# Reading side-chain substitutions in a minibinder for ribonuclease P protein p14

The target was ribonuclease P protein subunit p14: MEKIPVLPATYERVVYKNPSEHHYMKVRLEFQERGIGLNAAQFKQLLISALKDLFGEVGAALPLDILTYEEKTLLAILRICSSGLVKLWSSLTLLGSYQGKKCAFRVIQVSPFLLALSGNSRELVLD

The starting design was a 71-residue minibinder: SRAAIAARLRRFVEEAERAMEENGGPSAPAYAEQVTRRDDEDRRIVSMEFYDANGRLLASADFRAYYDDDQ

Predicted starting complex, target first:
């Protein structure tokens, strides 16, 4: 019943004033087998089904845009509302197959600024 | 099982989103990292960490991500 926020009880609060409305995610879909491709429509359906698989219709309804997609490399830049970033990231992390073929998303870079997706950052693979 | 991993991941997401909202403003991390490795049974282990704009850790979790190697 209590709706009291965890924030400090004061008459003044410092609130972050410039929250980003969107986040951008640079991802690559990687298959265990070579020679497997997806066109842009198939790639978008995979993203939506990954969200739906974990979060149902709430996930499927999240506004998600594919800003770029390169079929030869399966590399994409995605845009999602910032409130949906954690759901998207988690859904991609859980994905492990497409049409019976083992695959995984590699999240290369995430930023609230599109221009920051220059490829300067890479995920590390630890043993 | 995959269902158990999904349930844990849903709980992690709910906790992370709540923590971000409770720190003010829209509920979004400014920055996040993911590290993927494999254990001795060739199962994927994923670590996820979410940070605010000042670099403060908001939430983190480790998962053993299972998927059927026969699919």
């Amino acid at each position: 019943m209590e709706k009291i926020p965890v924030l400090p009880a004061t008459y003044e609060r410092v609130v972050y004033k410039n929250p980003s409305e969107h986040h951008y995610m640079k991802v690559r879909l990687e298959f265990q087998e070579r020679g497997i491709g997806l066109n842009a429509a198939q790639f978008k359906q995979l993203l939506i089904s990954a969200l739906k698989d974990l979060f149902g219709e709430v996930g499927a309804a999240l506004p998600l845009d594919i800003l770029t997609y390169e079929e030869k490399t399966l590399l994409a830049i995605l845009r999602i509302c910032s409130s949906g970033l954690v759901k998207l990231w988690s859904s991609l992390t859980l994905l492990g197959s497409y049409q019976g073929k083992k695959c995984a998303f590699r999240v290369i870079q995430v930023s609230p600024f599109l221009l920051a997706l220059s490829g300067n950052s890479r995920e590390l693979v630890l043993d | 099982s995959r269902a158990a991993i999904a349930a844990r991941l849903r709980r992690f997401v709910e906790e992370a989103e709540r923590a971000m909202e409770e720190n003010g403003g829209p509920s979004a991390p400014a920055y996040a990292e993911q590290v993927t490795r494999r254990d001795d049974e060739d199962r994927r282990i994923v670590s996820m960490e979410f940070y605010d704009a000042n670099g403060r850790l908001l939430a983190s979790a480790d998962f053993r991500a299972y998927y059927d190697d026969d699919q």

The site centered on a largely nonpolar, helical surface of the target. The binder's first helix lay against target L54, F55, V86, S90 and L94, with salt bridges from binder R2 to target D53 and from binder E17 to target K87. Two binder strands covered target W89 and T93.

All structures and binding effects described here were computed, and none was tested by experiment. Each candidate was made from the incumbent, the best design up to that point, and compared with it. Substitutions were carried forward only when a candidate became the incumbent.

## 1. V13M

Binder V13, in the first helix, rested against target F55 and V86. With methionine there, the candidate was predicted to bind worse. It could not be placed reliably on the target, perhaps because the longer side chain overfilled a space suited to valine.

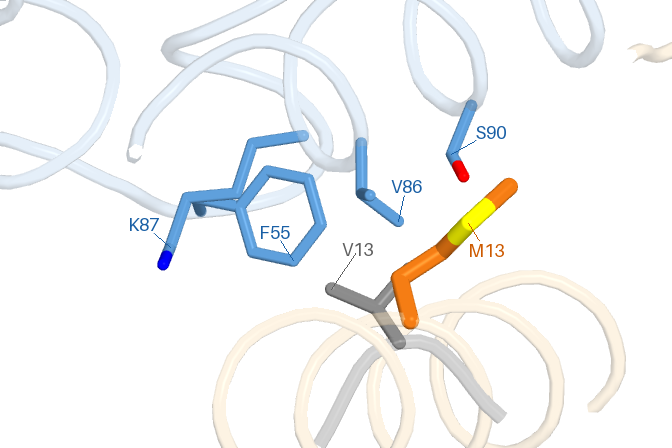
V13M laid onto the earlier pose, with the old side chain gray, the new one orange, and target F55, V86, K87 and S90 blue. Here and below, any dashes link polar atoms that lie close in one sampled model; the text counts only contacts that most of the models share.

## 2. R10E, E22D and Q71Y

In the first helix, binder R10 hydrogen-bonded to the backbone of target L54 and touched L54 and F55. Binder E22 and Q71 had no lasting contacts. The three substitutions together came out behind in the prediction, with no dependable pose. Glutamate cannot donate arginine's hydrogen bond, which makes R10E a suspect, although its effect was not isolated.

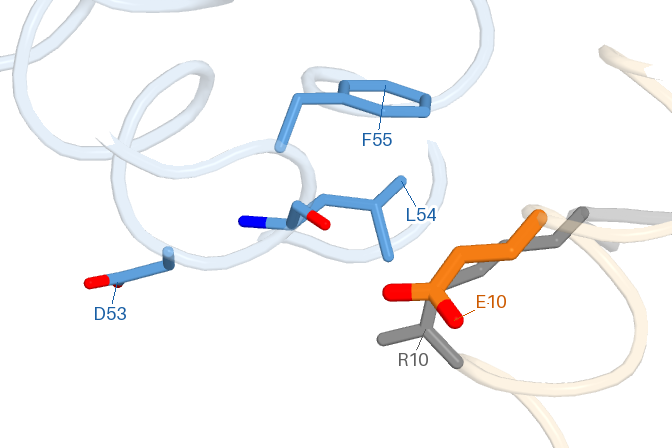
R10E beside target D53, L54 and F55.

## 3. R10G

R10G alone removed the side chain that reached target L54 and F55. This candidate was inferior by the score, and its placement was uncertain. Losing arginine's contacts probably mattered, and glycine may also have loosened the helix.

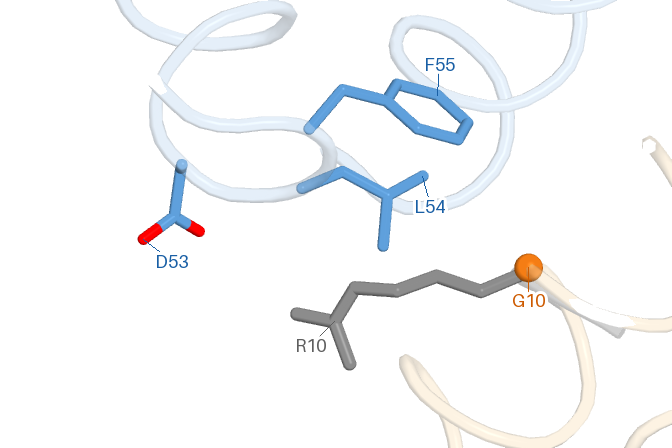
R10G with target D53, L54 and F55.

## 4. P29L

Binder P29, in the second helix, touched target L85 and V86 and made a backbone hydrogen bond to target H23. The leucine candidate was predicted to bind more tightly and became the incumbent.

L29 kept the hydrogen bond while the binder shifted. Binder R38 now hydrogen-bonded to the backbone of target T93, binder I45 touched T93, and binder S27 met target P19, while binder A32 left target W89. The benefit may have come from this repositioning, since leucine itself added no contact.

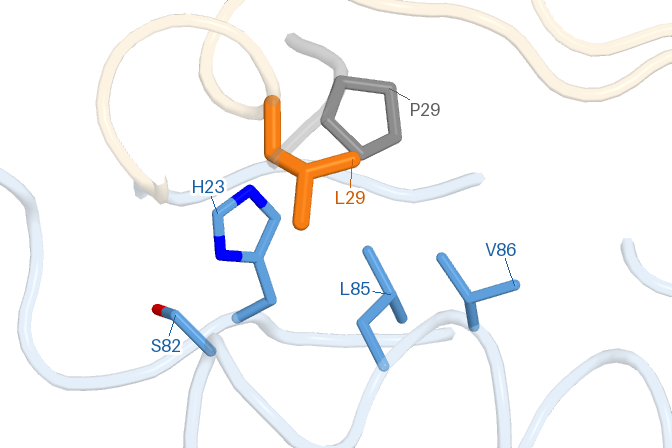
P29L among target H23, S82, L85 and V86.

## 5. R38L

From the first strand, binder R38 lay against target T93 and bonded to its backbone. Substituting leucine put the candidate far behind in the prediction. No reliable pose emerged, plausibly because a hydrocarbon side chain cannot replace that hydrogen bond.

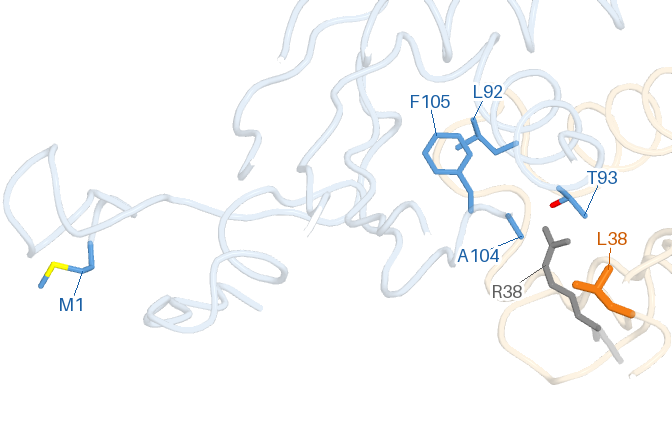
R38L near target L92, T93, A104 and F105.

## 6. M20I, I45P and F50K

Binder M20 in the first helix and F50 in the second strand both touched target V86, while loop residue I45 touched target T93. The combination was superior by the score, and all three substitutions were kept.

P45 retained the T93 contact, I20 only grazed V86, and K50 only grazed V86 and target W89. Binder E17 gained packing against target K87, and binder S27 left target P19. These contacts did not clearly explain the gain, and no single substitution could be credited.

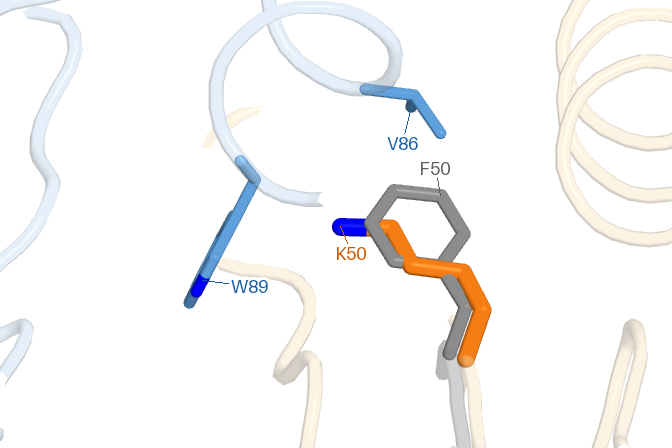
F50K next to target V86 and W89.

## 7. Y31D

Binder Y31, in the second helix, leaned on target F113. With aspartate, the design was predicted to bind more weakly. D31 scarcely reached target H23, and the pose moved: the first helix gained contacts with target T93 and L94, but binder Q34, T36 and R38 lost interactions with W89 or T93. The strand's losses may have outweighed the helix's gains.

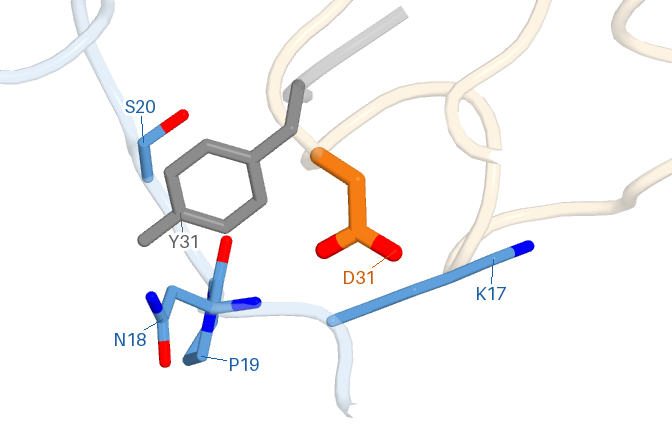
Y31D with the old binder laid onto the new pose, near target K17, N18, P19 and S20.

## 8. R43W

Binder loop residue R43 sat close to target R106, placing two positive charges together. Tryptophan came out ahead in the prediction and joined the incumbent.

W43 spread across target E30, F31, Q32, C103 and A104. Nearby, binder R38 reached A104, the backbone of binder E41 bonded to Q32, and binder D42 formed a salt bridge with target K102. The substitution probably both relieved repulsion and supplied a broad ring to cover the target's strands.

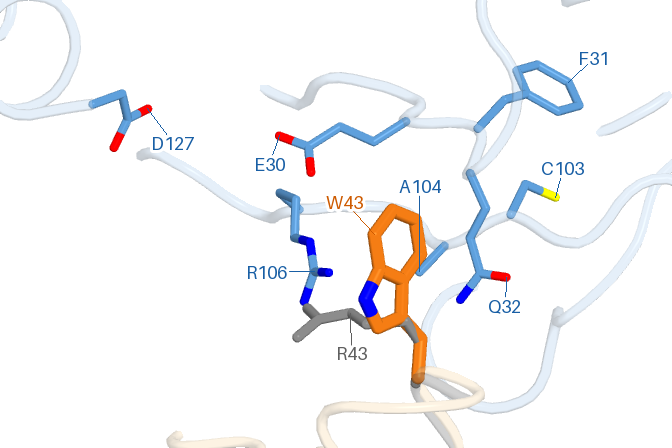
R43W with target E30, F31, Q32, C103, A104 and R106.

## 9. R2K

At the start of the first helix, binder R2 paired with target D53 and touched L94. Lysine left the prediction essentially unchanged, so the incumbent stayed. K2 held no stable contact, while binder Q34 gained a hydrogen bond to target T93 and binder K50 settled against target W89. Either these compensated, or the salt bridge contributed little.

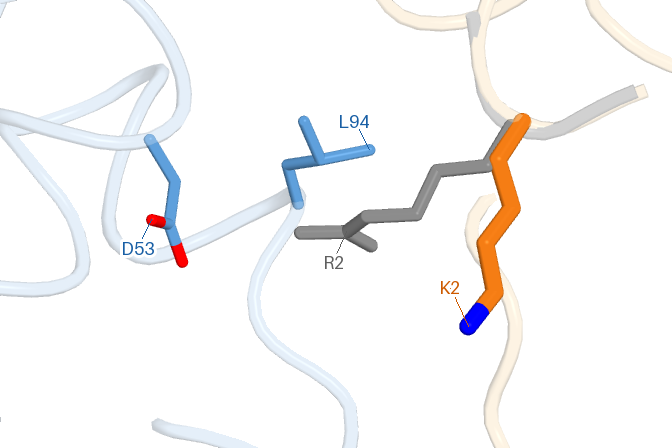
R2K beside target D53 and L94.

## 10. W43V

Binder W43 covered the target patch around F31 and A104. Exchanging it for valine gave a candidate predicted to bind far worse, with no trustworthy pose. Valine is also nonpolar, but it was probably too small to span the patch.

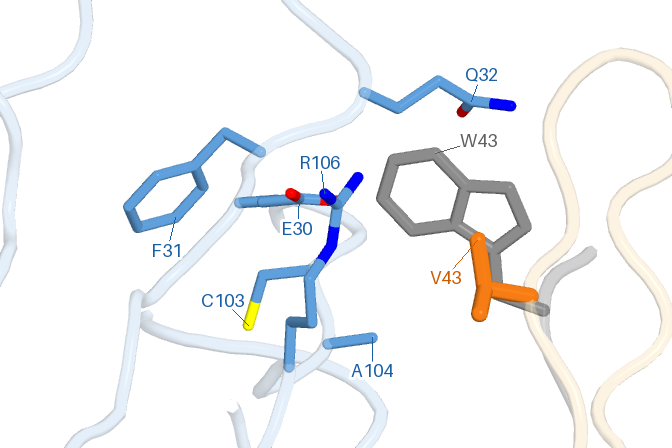
W43V facing target E30, F31, Q32, C103 and A104.

## 11. Q34L, T36L and R38H

Along the binder's first strand, Q34 touched target W89, T36 grazed T93, and R38 bonded to the T93 backbone and touched A104. The triple substitution was far inferior by the score and could not be confidently positioned. Loss of arginine's reach could account for this, though either leucine may have contributed.

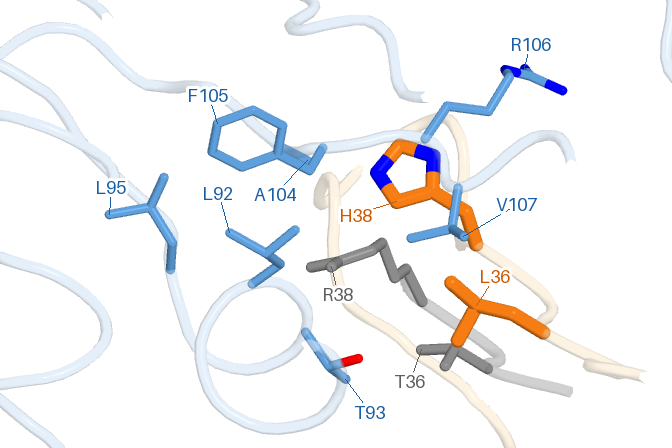
R38H and T36L near target L92, T93, A104 and F105.

## 12. R10D

Binder R10 still lay against target L54 and bonded to its backbone. The aspartate candidate was predicted to bind much more weakly. In a shifted pose, D10 touched target V86, binder R38 lost its packing against target T93, and the salt bridge from binder D42 to target K102 disappeared. Like glutamate and glycine, aspartate lacks a long hydrogen-bond donor, which this position seemed to need.

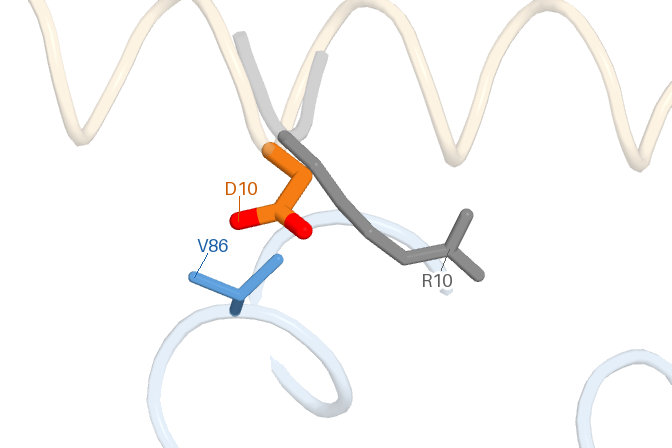
R10D and target V86, with the old binder laid onto the new pose.

## 13. R38M

Methionine replaced binder R38, which contacted target T93 and A104. The candidate came out behind in the prediction. M38 only brushed A104, and the neighboring binder loop lost its bond to target Q32 and traded its salt bridge with target K102 for a backbone hydrogen bond. A long, flexible side chain was apparently insufficient without arginine's polar tip.

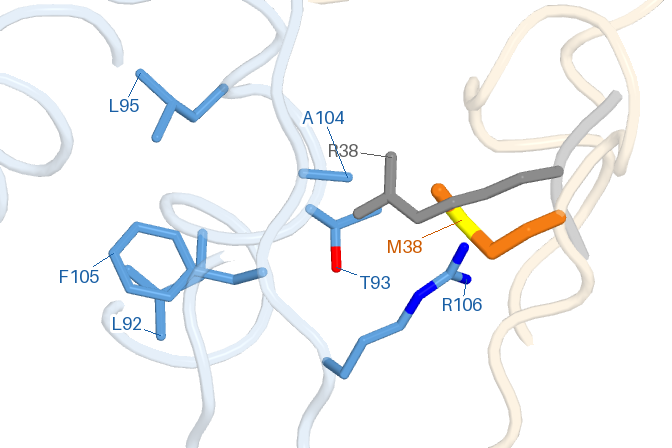
R38M among target L92, T93, A104 and F105.

## 14. R38Y

Binder R38, with its hydrogen bond to the target T93 backbone, was changed to tyrosine. Predicted binding was far worse. Y38 made only glancing contact with target T93 and F105, and binder D42 lost its salt bridge. Tyrosine can donate a hydrogen bond, but its rigid ring probably could not put the donor in the same place.

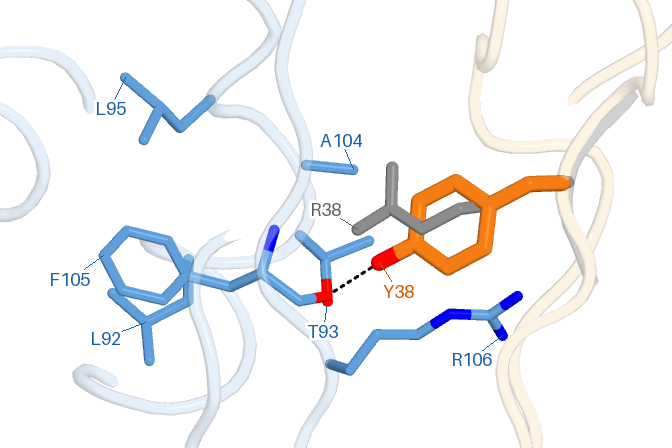
R38Y with target L92, T93, A104 and F105.

## 15. R2Y, A30K and P45H

Binder R2 contacted target D53 and L94, binder A30 in the second helix touched target P112, and binder P45 touched target T93. Together the substitutions fell far behind in the prediction and left the pose unresolved. Larger side chains at 30 or 45 might have crowded the interface, but the three effects could not be separated.

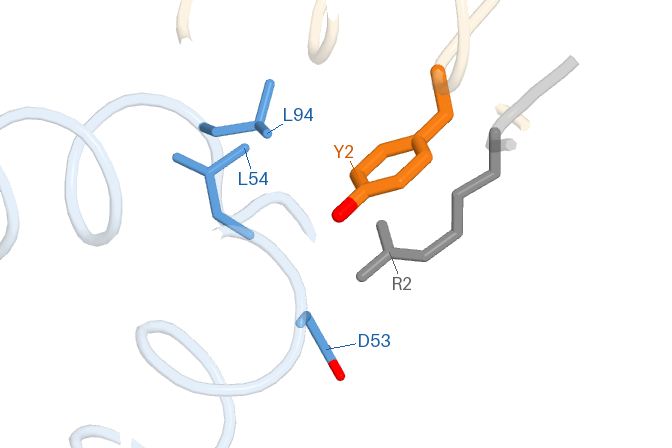
R2Y near target D53, L54 and L94.

## 16. K50L

Binder K50, in the second strand, only skimmed target V86 and W89. With leucine, the candidate was predicted to bind much more tightly and became the incumbent.

L50 packed against W89, and binder F12, A16 and Q34 gained contacts with target W89, V86 and V110, respectively. Replacing a charge with a nonpolar side chain likely let this hydrophobic region close up, outweighing the loss of binder D42's salt bridge.

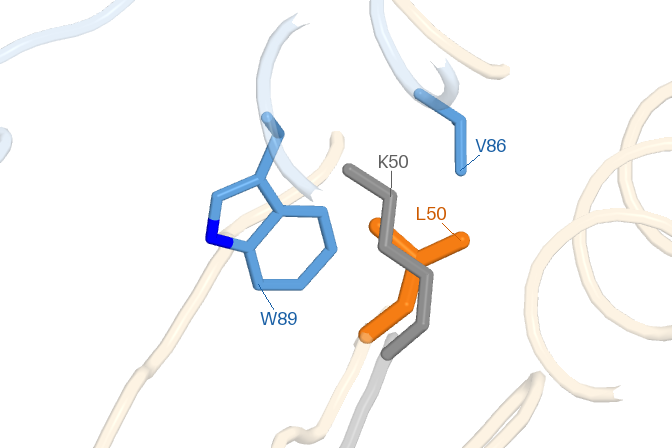
K50L beside target V86 and W89.

## 17. Y31D

In this incumbent, binder Y31 had no persistent target contact. Aspartate was superior by the score and was carried forward. D31 had no persistent contact either, so contacts did not explain the gain. The same substitution had come out behind when tyrosine touched target F113, suggesting that its effect depended on the surrounding design.

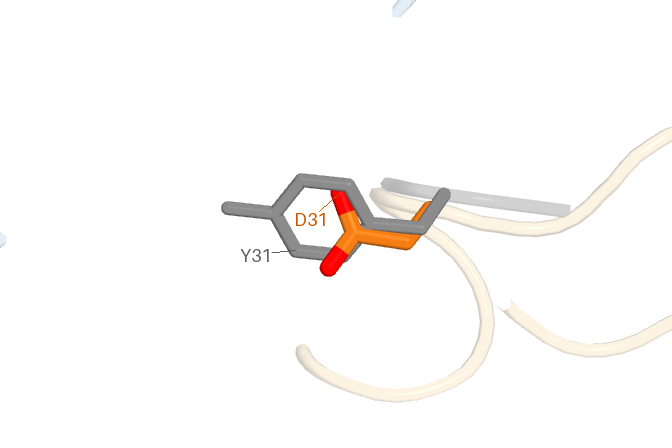
Y31D, with no target residue close enough to be drawn.

## 18. F12A

Binder F12 reached from the first helix to target W89. Trimming it to alanine made the candidate far inferior by the score. A12 lost that contact and the binder shifted, gaining some contacts elsewhere while R2 and I5 left target L94 and A16 left target V86. The ring probably both covered W89 and helped position the helix.

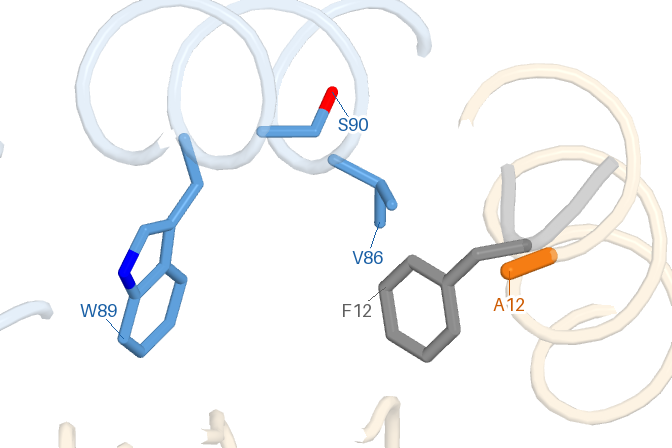
F12A with target V86, W89 and S90.

## 19. W43P

Proline replaced binder W43, which lay across target E30, F31, Q32, C103 and A104. The candidate was predicted to bind worse. P43 only brushed target L95, G96, C103 and A104, while binder R38 and E41 lost hydrogen bonds to target L92 and Q32, respectively. As with valine, a small side chain seemed unable to stand in for the broad ring.

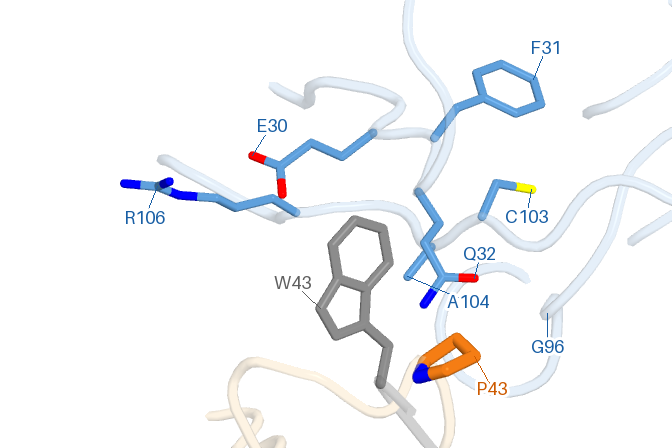
W43P near target E30, F31, Q32, G96, C103 and A104.

## The best design and what the target favors

Candidate 17 was the best design overall: SRAAIAARLRRFVEEAERAIEENGGPSALADAEQVTRRDDEDWRPVSMELYDANGRLLASADFRAYYDDDQ

It differed from the start by M20I, P29L, Y31D, R43W, I45P and F50L, and was predicted to bind far better.

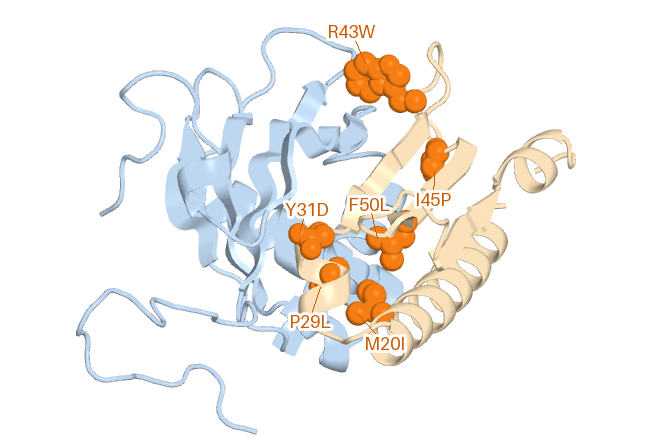
The final complex, with the target pale blue, the binder pale orange, and side chains that differ from the start as orange spheres.

The predictions favored nonpolar cover for target V86 and W89: an aromatic ring at binder position 12, compact valine over methionine at 13, and leucine over lysine at 50. They also favored tryptophan at binder position 43, lying across the target patch around F31 and A104. Leucine was preferred to proline at binder position 29, possibly for its effect on the pose, whereas the value of D31 depended on context.

Where the target offered its backbone for hydrogen bonding, the predictions favored arginine. In the final model, binder R10 bonded to target L54, and binder R38 to target L92, T93 and F105. Salt bridges to target D53 and K102 appeared more dispensable. The binder changes to avoid, by these predictions, were acidic residues or glycine at 10, nonpolar or aromatic replacements at 38, small side chains at 12 or 43, and positive charge at 43 or 50.